Nanobody side chains at a basic site on acyl-CoA thioester hydrolase

A phenylalanine in a loop of the target, acyl-CoA thioester hydrolase, was the most distinctive residue of the site. It was accompanied by a hydrophobic patch and by a basic group of arginines and lysine. Nothing was tested in the laboratory: all structures and effects on binding were computed.

Target sequence: MGETSDPRGDLTVRTIAMPADTNANGDIFGGWVMSQMDQAGGIAGVDQAQGRVVTVAVDAMTFIRPVRVGDVLCVYTRVESVGRTSMKIQVEAWARRFRTKLREKVTEATFTFVAIDDDGRPRRLPKPEPESSSPEP

Starting nanobody: QVQLVETGGGLVQPGGSLKLSCAASGSISSIYQMGWYRQAPGKQRELVATMFSYGITYSEDSVKGRFTISRDNAKNTVYLQMNSLKPEDTAVYYCNADPSILTDEDYWGQGTQVTVSS

Structure prediction before any mutation:
């Protein structure tokens, strides 16, 4: 997938990259970016599942550009597919650079979430509403 | 809405000092970052120094050690202390305030001229 000028999906998380998340060179750890992406995917997953979800896989993770302290990490989510108990959610992380005020894609991945019940067992997802009954802006 | 008023520009000899002030008014109780950009004739506007809401400052390498950004929270004012000025520092200096990470909206002052010349 090539880089575009606009993010795909819904803006789900905005957060400032903080000094506590850096290495000695002032670069933000990739693990912190991944955690923000997982949090955003989880938010989208809870909404889709109407309940609890857990992350079970992350694939096609691509680190494109670094994030720097002071950048605003903007994480976009899009539900790619919905199975019986699982969902694939495309997650893109973009940085709004504090120096230029412009956004650049920094990371993308596909996260797989599973809906679970109160006992932590997989739960069947609600069936999607028919498209004709879902007014879109 | 935020209004920014810059003061302190002027003509100064090489090696001299100036202190720029930027007073902000309006709904700015929570600002993500506030700082200074400059633009020399024929060049793109560039960041000089900025201060984030959490107290960390950043200065470009070309001015590090010579320029110091500071903030008076009670007055909603940021300052740029400019020491050891060089002819290369000649530019219009703009104050910028970015009030929230929730939007991409930010605010700019009208600019103040700094000229470093014999």
């Amino acid at each position: 997938m090539g880089e575009t000028s606009d993010p795909r999906g819904d803006l789900t998380v905005r957060t400032i990259a903080m000094p506590a998340d850096t290495n000695a060179n002032g670069d933000i750890f990739g693990g912190w970016v991944m955690s923000q992406m997982d949090q955003a995917g989880g938010i989208a997953g809870v909404d889709q599942a109407q309940g609890r979800v857990v992350t079970v896989a992350v694939d096609a993770m691509t680190f494109i550009r670094p994030v720097r302290v002071g950048d605003v990490l903007c994480v976009y989510t899009r539900v790619e597919s919905v199975g019986r108990t699982s969902m694939k959610i495309q997650v893109e992380a973009w940085a709004r650079r504090f120096r230029t005020k412009l956004r650049e894609k920094v990371t993308e991945a596909t996260f797989t979430f599973v809906a679970i019940d109160d006992d932590g067992r997989p739960r069947r997802l609600p069936k999607p509403e028919p498209e004709s009954s879902s007014p879109e802006p | 809405q935020v209004q920014l008023v810059e003061t302190g520009g002027g003509l100064v000899q090489p090696g001299g000092s100036l202190k720029l002030s930027c007073a902000a008014s309006g709904s700015i109780s929570s600002i993500y970052q506030m700082g200074w950009y400059r633009q020399a004739p024929g060049k793109q506007r560039e960041l000089v120094a900025t201060m984030f809401s959490y107290g960390i400052t950043y200065s470009e390498d070309s001015v590090k050690g010579r320029f110091t950004i500071s903030r008076d929270n009670a007055k909603n004012t940021v300052y740029l202390q400019m020491n050891s000025l060089k002819p290369e520092d000649t530019a219009v200096y703009y104050c910028n305030a970015d009030p929230s990470i929730l939007t991409d909206e930010d605010y700019w002052g009208q600019g103040t001229q700094v000229t470093v010349s014999s």

Residues were numbered sequentially along each chain, without an antibody scheme. At the start, the binder's L47, T50, F52 and Y58 gathered around that phenylalanine, F98. Binder Y37 hydrogen-bonded to the backbone of target F98 and R99, and binder E60 paired with R99. The binder's Y32, Y54 and I101 covered the patch around target I16, while its D98 and D104 shared the target's R96, K101 and R103. Each step applied swaps to the template, meaning the best design so far.

(1) Y58I/I101V was predicted to weaken binding. In the template, Y58 of CDR2 lay against target F98, and I101 of CDR3 touched target T15, I16 and V72 while its backbone bonded to R14. Both swaps kept hydrophobic character but removed bulk, which may have loosened the fit. The variant could not be placed reliably, so its own contacts were unknown.

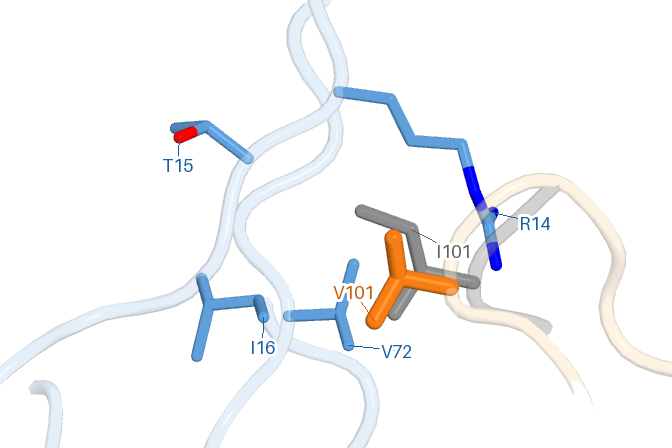
The I101V swap, with the old side chain in gray, the new one in orange and target R14, T15, I16 and V72 in blue. Here and below, any dashes link polar atoms that lie close in one sampled model; the text goes by what most predictions agree on, which may be fewer bonds.

(2) The predicted effect of T50P/Y58L was strongly negative. Both original CDR2 residues had rested on target F98, and no dependable binding geometry emerged without them. Proline removes a backbone hydrogen-bond donor and can distort a strand, whereas leucine lacks the flat face of tyrosine. Either could have disturbed the seat for F98.

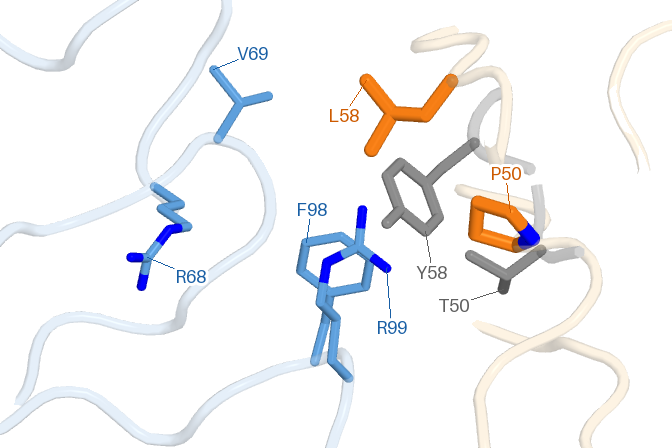
Y58L and T50P beside target R68, V69, F98 and R99.

(3) Q33E/Y58R was expected to reduce affinity greatly. Q33 of CDR1 had only grazed target F98 and K101, while Y58 had helped to enclose F98. Arginine at 58 brought positive charge toward a loop already carrying R99, so repulsion was plausible, although the variant's placement was too uncertain to show it.

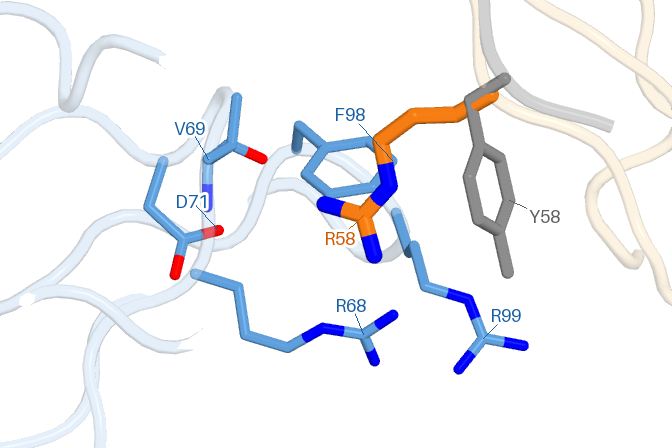
Y58R, laid onto the template's pose, near target R68, F98 and R99.

(4) Y32E/Y58N was predicted to be highly damaging. Y32 of CDR1 had covered target I16 and V72 and hydrogen-bonded to the backbone of G70. Glutamate is poorly suited to such a nonpolar surface, and asparagine at 58 offered target F98 much less area than a ring. No reliable complex was obtained, and the two losses could not be separated.

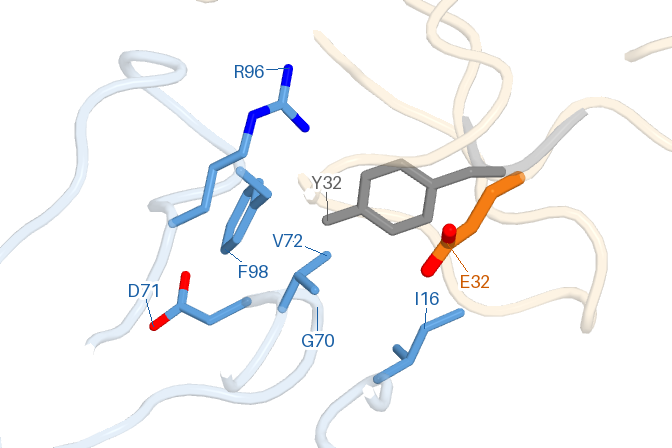
Y32E, superposed on the template's pose, with target I16, G70 and V72.

(5) Q33I/L102Y was predicted to diminish binding sharply. The old contacts did little to explain this, since binder Q33 was marginal to the interface and L102 held target R14 through its backbone. A branched residue at 33 or a bulky ring at 102 might have reshaped the loops, but the variant had no trustworthy orientation to inspect.

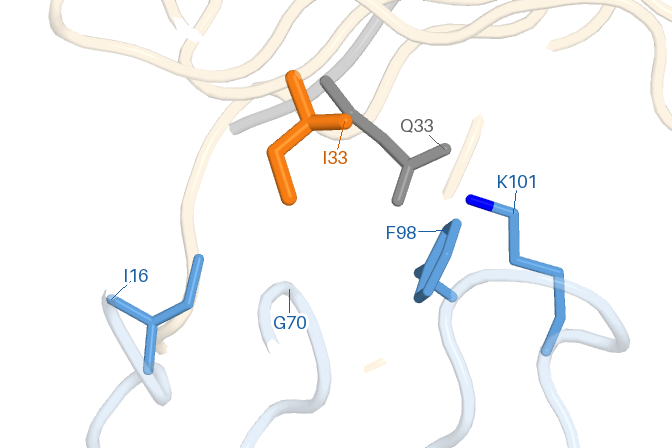
Q33I near target I16, G70, F98 and K101.

(6) For Y32R/L102V, the predicted effect was negative. Arginine can donate hydrogen bonds, but it probably replaced the ring of Y32 poorly over target I16 and V72, and it added positive charge to a basic site. Valine might also have altered the backbone by which binder position 102 met target R14. How the variant bound remained unresolved.

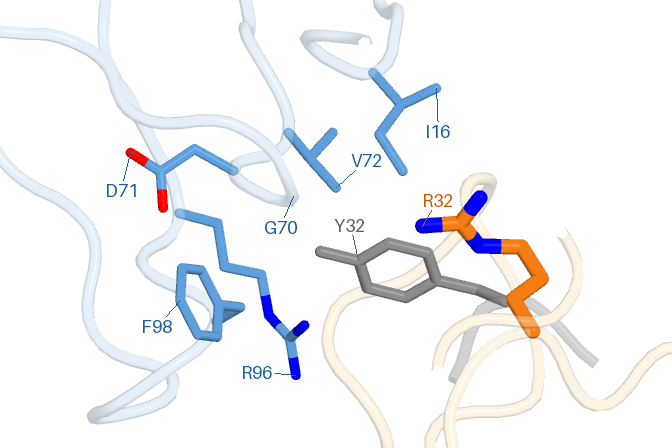
Y32R among target I16, G70, V72 and R96.

(7) Y54R/D104N was predicted to weaken binding severely. Y54 of CDR2 had lain across target I16, M18 and P19, and D104 of CDR3 had formed salt bridges with target R96 and R103. The pair thus put a charge at a hydrophobic position and removed one that complemented the target. Either mismatch could explain the result, for which no firm structure was available.

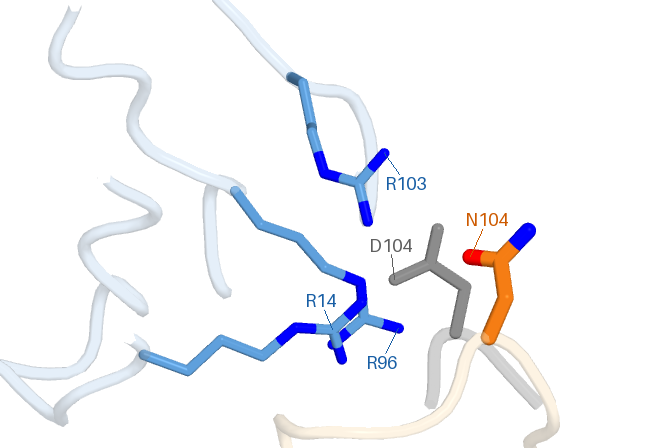
D104N, placed on the template's pose, with target R14, R96 and R103.

(8) D98K/D104E was expected to reduce affinity by a wide margin. Binder D98 had paired with target R96 and K101, which a lysine would probably repel. Glutamate at 104 preserved the charge but lengthened its reach. Charge reversal was the more obvious chemical hazard, yet neither swap was isolated and the modelled arrangement was unreliable.

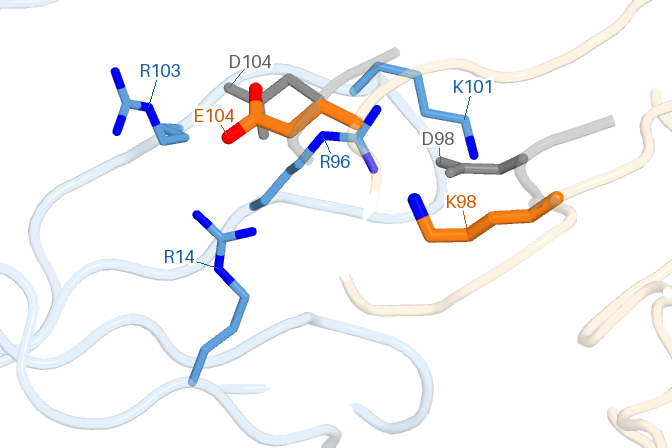
D104E and D98K facing target R14, R96, K101 and R103.

(9) Y32K/D104N was predicted to be very damaging, leaving the starting design as the template. The binder gave up the ring that covered target I16 and V72 and the carboxylate that paired with R96 and R103. Both swaps also made it more positive, presumably a disadvantage here. Its new contacts could not be assigned with confidence.

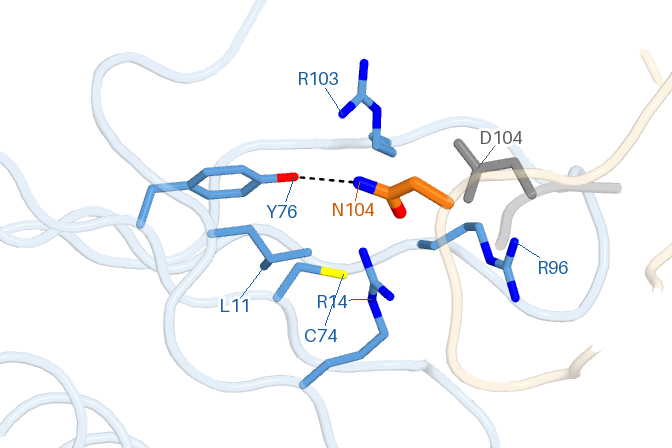
D104N with target R14, Y76, R96 and R103 among its neighbours.

(10) Y54F was predicted to strengthen binding and was carried forward. The ring kept its contacts with target I16, M18 and P19 and also reached V69, while binder D104 settled against target R96. Because this swap stood alone, the gain could be assigned to removal of the hydroxyl. The likely reason was that the nonpolar patch accommodated a ring more readily without a polar group to satisfy.

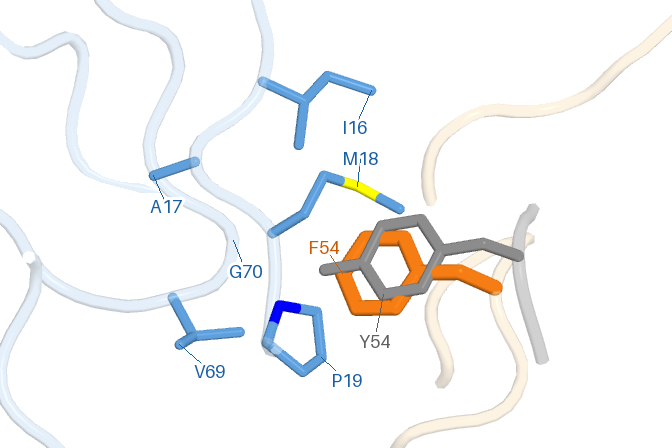
Y54F against target I16, M18, P19 and V69.

(11) D98S was predicted to be tolerated, with essentially no change, and the template retained D98. Serine exchanged the salt bridges to target R96 and K101 for a hydrogen bond to K101. Binder D106 gained packing against that lysine as Y37 lost it. A negative charge at 98 therefore seemed dispensable in this background, perhaps because the binder's D104 and D106 still supplied acidic groups nearby.

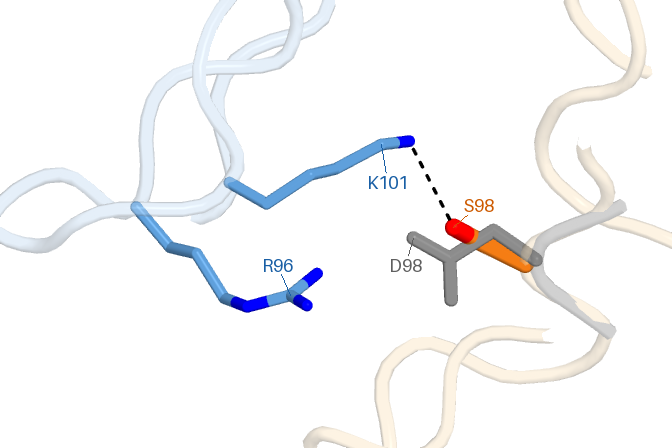
D98S next to target R96 and K101.

(12) L102I/D106T was expected to enhance affinity, and both swaps entered the template. Isoleucine preserved the backbone hydrogen bond to target R14. Threonine traded a salt bridge with target K101 for packing against it, and binder D98 also came to rest on that lysine. Close contact with K101 may have been worth more than another charged partner, although the new shape at 102 could equally have contributed.

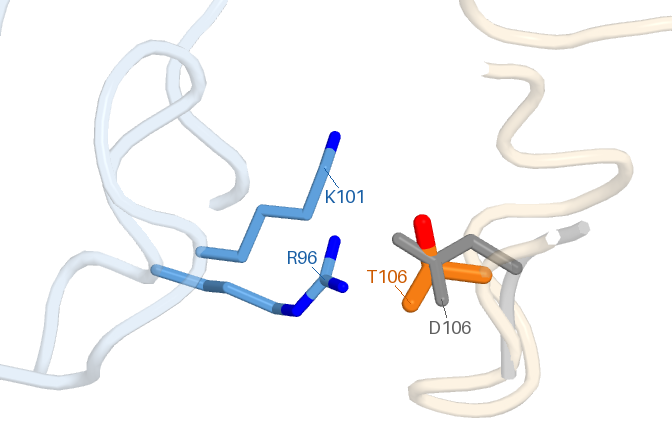
D106T alongside target R96 and K101.

(13) I101H/I102E was predicted to boost binding, and this variant became the template. Both positions kept their backbone bonds to target R14. Histidine still lay against R14, I16 and V72 but no longer T15, and binder Q33 gained packing with target F98. Glutamate may have suited the positive surroundings, though it formed no salt bridge in the model. The contacts did not establish which swap mattered.

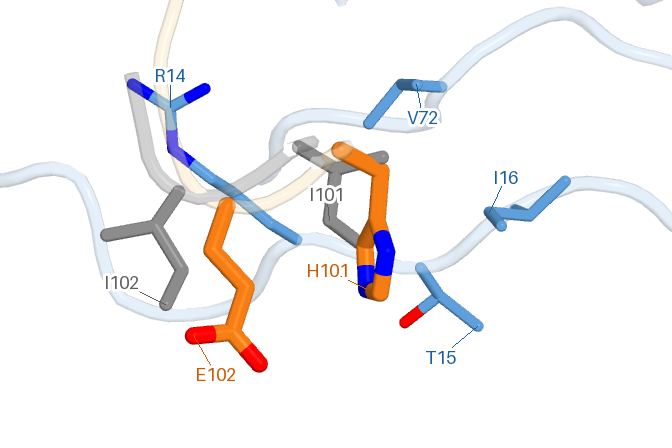
H101 and E102 from I101H/I102E, with target R14, T15, I16 and V72.

(14) The predicted effect of T103G/D104Y was markedly negative. In the template, D104 formed salt bridges with target R14, R96 and R103 and a backbone hydrogen bond to R96. Tyrosine merely leaned on R96 and R103, and the binder's T106 and W108 lost their packing on target K101. Lost charge pairing was the readiest explanation, although glycine at the lightly engaged position 103 may also have loosened CDR3.

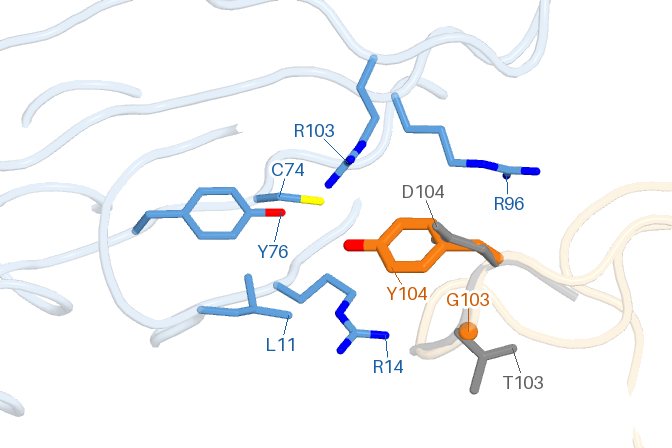
D104Y and T103G near target R14, R96 and R103.

(15) F52Y/Y58F was predicted to diminish binding substantially. The new Y52 hydrogen-bonded to the backbone of target G70 but left F98, whereas F58 stayed on F98 and added R99. Binder Y32 lost its own bond to G70 and its contact with V72, and Q33 slipped from F98. The added hydroxyl at 52 may have competed with Y32, though the paired swaps left this unproven.

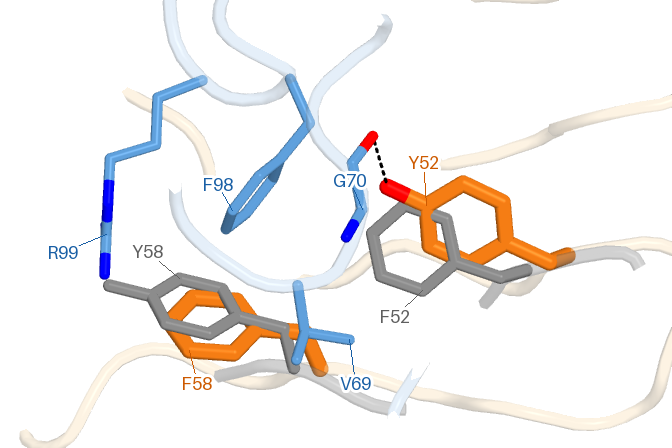
F52Y and Y58F around target V69, G70, F98 and R99.

(16) F52N alone was predicted to be severely damaging. Asparagine still touched target F98 but not G70, and binder I56 moved against target V69, G70 and F98. Binder Y32 again lost G70 and V72, and Y37 lost its bond to the F98 backbone. Together with step 15, this suggested that phenylalanine at 52 both spanned G70 and F98 and allowed Y32 to sit properly.

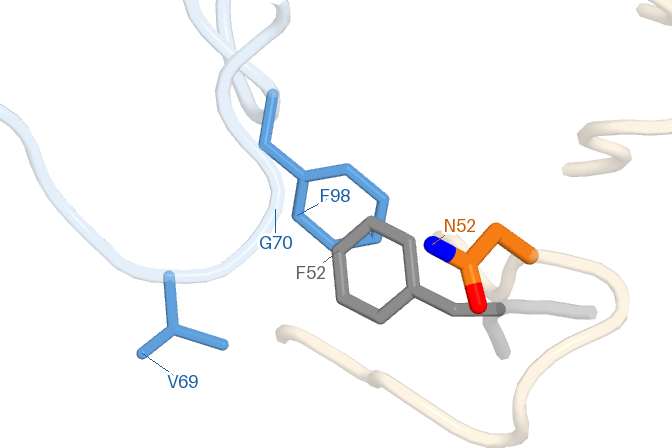
F52N beside target V69, G70 and F98.

(17) I56M/N96K was expected to reduce affinity steeply. Methionine reached target V69, where isoleucine had only brushed P19, but lysine forfeited the hydrogen bond from binder N96 to target K101. Binder Y37 also let go of the F98 and R99 backbone. New bonds from binder Q33 to K101, and from the H101 and T103 backbone to target R96, evidently did not compensate. Repulsion between the lysines may have shifted the interface.

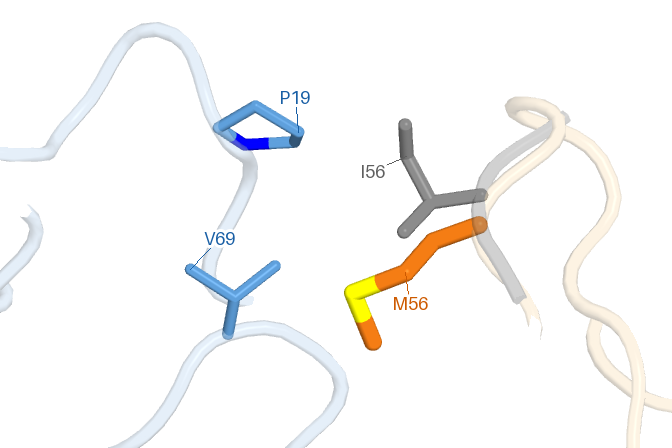
I56M with target P19 and V69.

(18) Y32D/D98N was predicted to weaken binding greatly. Aspartate at 32 made no stable contact, abandoning target I16, V72 and G70. N98 kept hold of target K101 by packing and a hydrogen bond, without salt bridges. Among other rearrangements, binder D104 lost its pairing with target R103 and W108 left K101. Since a neutral residue at 98 had been tolerated in step 11, loss of Y32 was the likelier cause, although that earlier binder still carried D106.

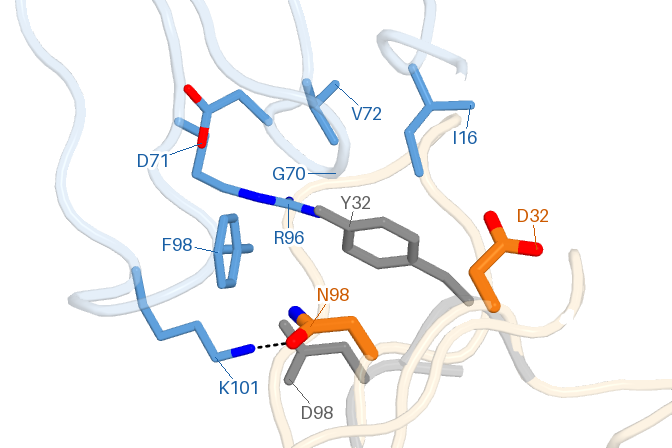
Y32D and D98N with target I16, G70, V72, R96 and K101.

The best design was that of step 13, which differed from the start by Y54F/I101H/L102E/D106T. It was predicted to bind far more strongly than the starting nanobody, and its interface was modelled with confidence.

Final nanobody: QVQLVETGGGLVQPGGSLKLSCAASGSISSIYQMGWYRQAPGKQRELVATMFSFGITYSEDSVKGRFTISRDNAKNTVYLQMNSLKPEDTAVYYCNADPSHETDETYWGQGTQVTVSS

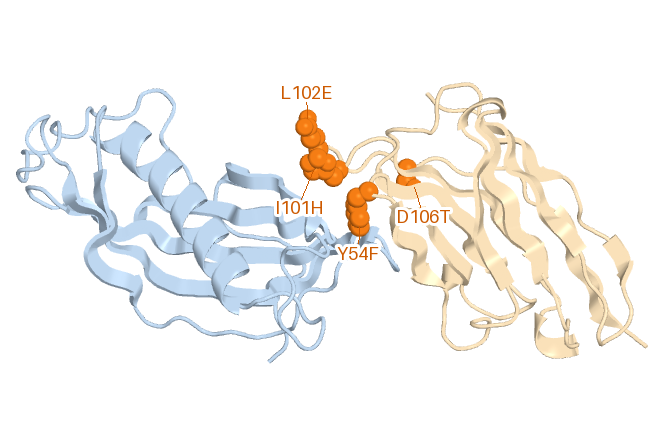
The whole final complex, with the target in pale blue, the binder in pale orange and the side chains that differ from the start as orange spheres.

Overall, the predictions favored a binder that enclosed target F98 with Q33, L47, T50, F52 and Y58 and secured its loop through Y37 and E60. The hydrophobic patch was best served by particular aromatics: tyrosine at 32, which could bond to target G70, and phenylalanine at 52 and 54. Against the basic residues, the preferred binder had aspartate at 104, asparagine at 96 and a small hydrogen-bonding residue at 98, with T106 and W108 lying on target K101. Histidine and glutamate at 101 and 102 were favored as a pair, with their backbone bonds to target R14 intact. The predictions argued against adding lysine or arginine, removing the rings at 32, 52 or 58, or replacing D104, although most of that evidence came from paired swaps.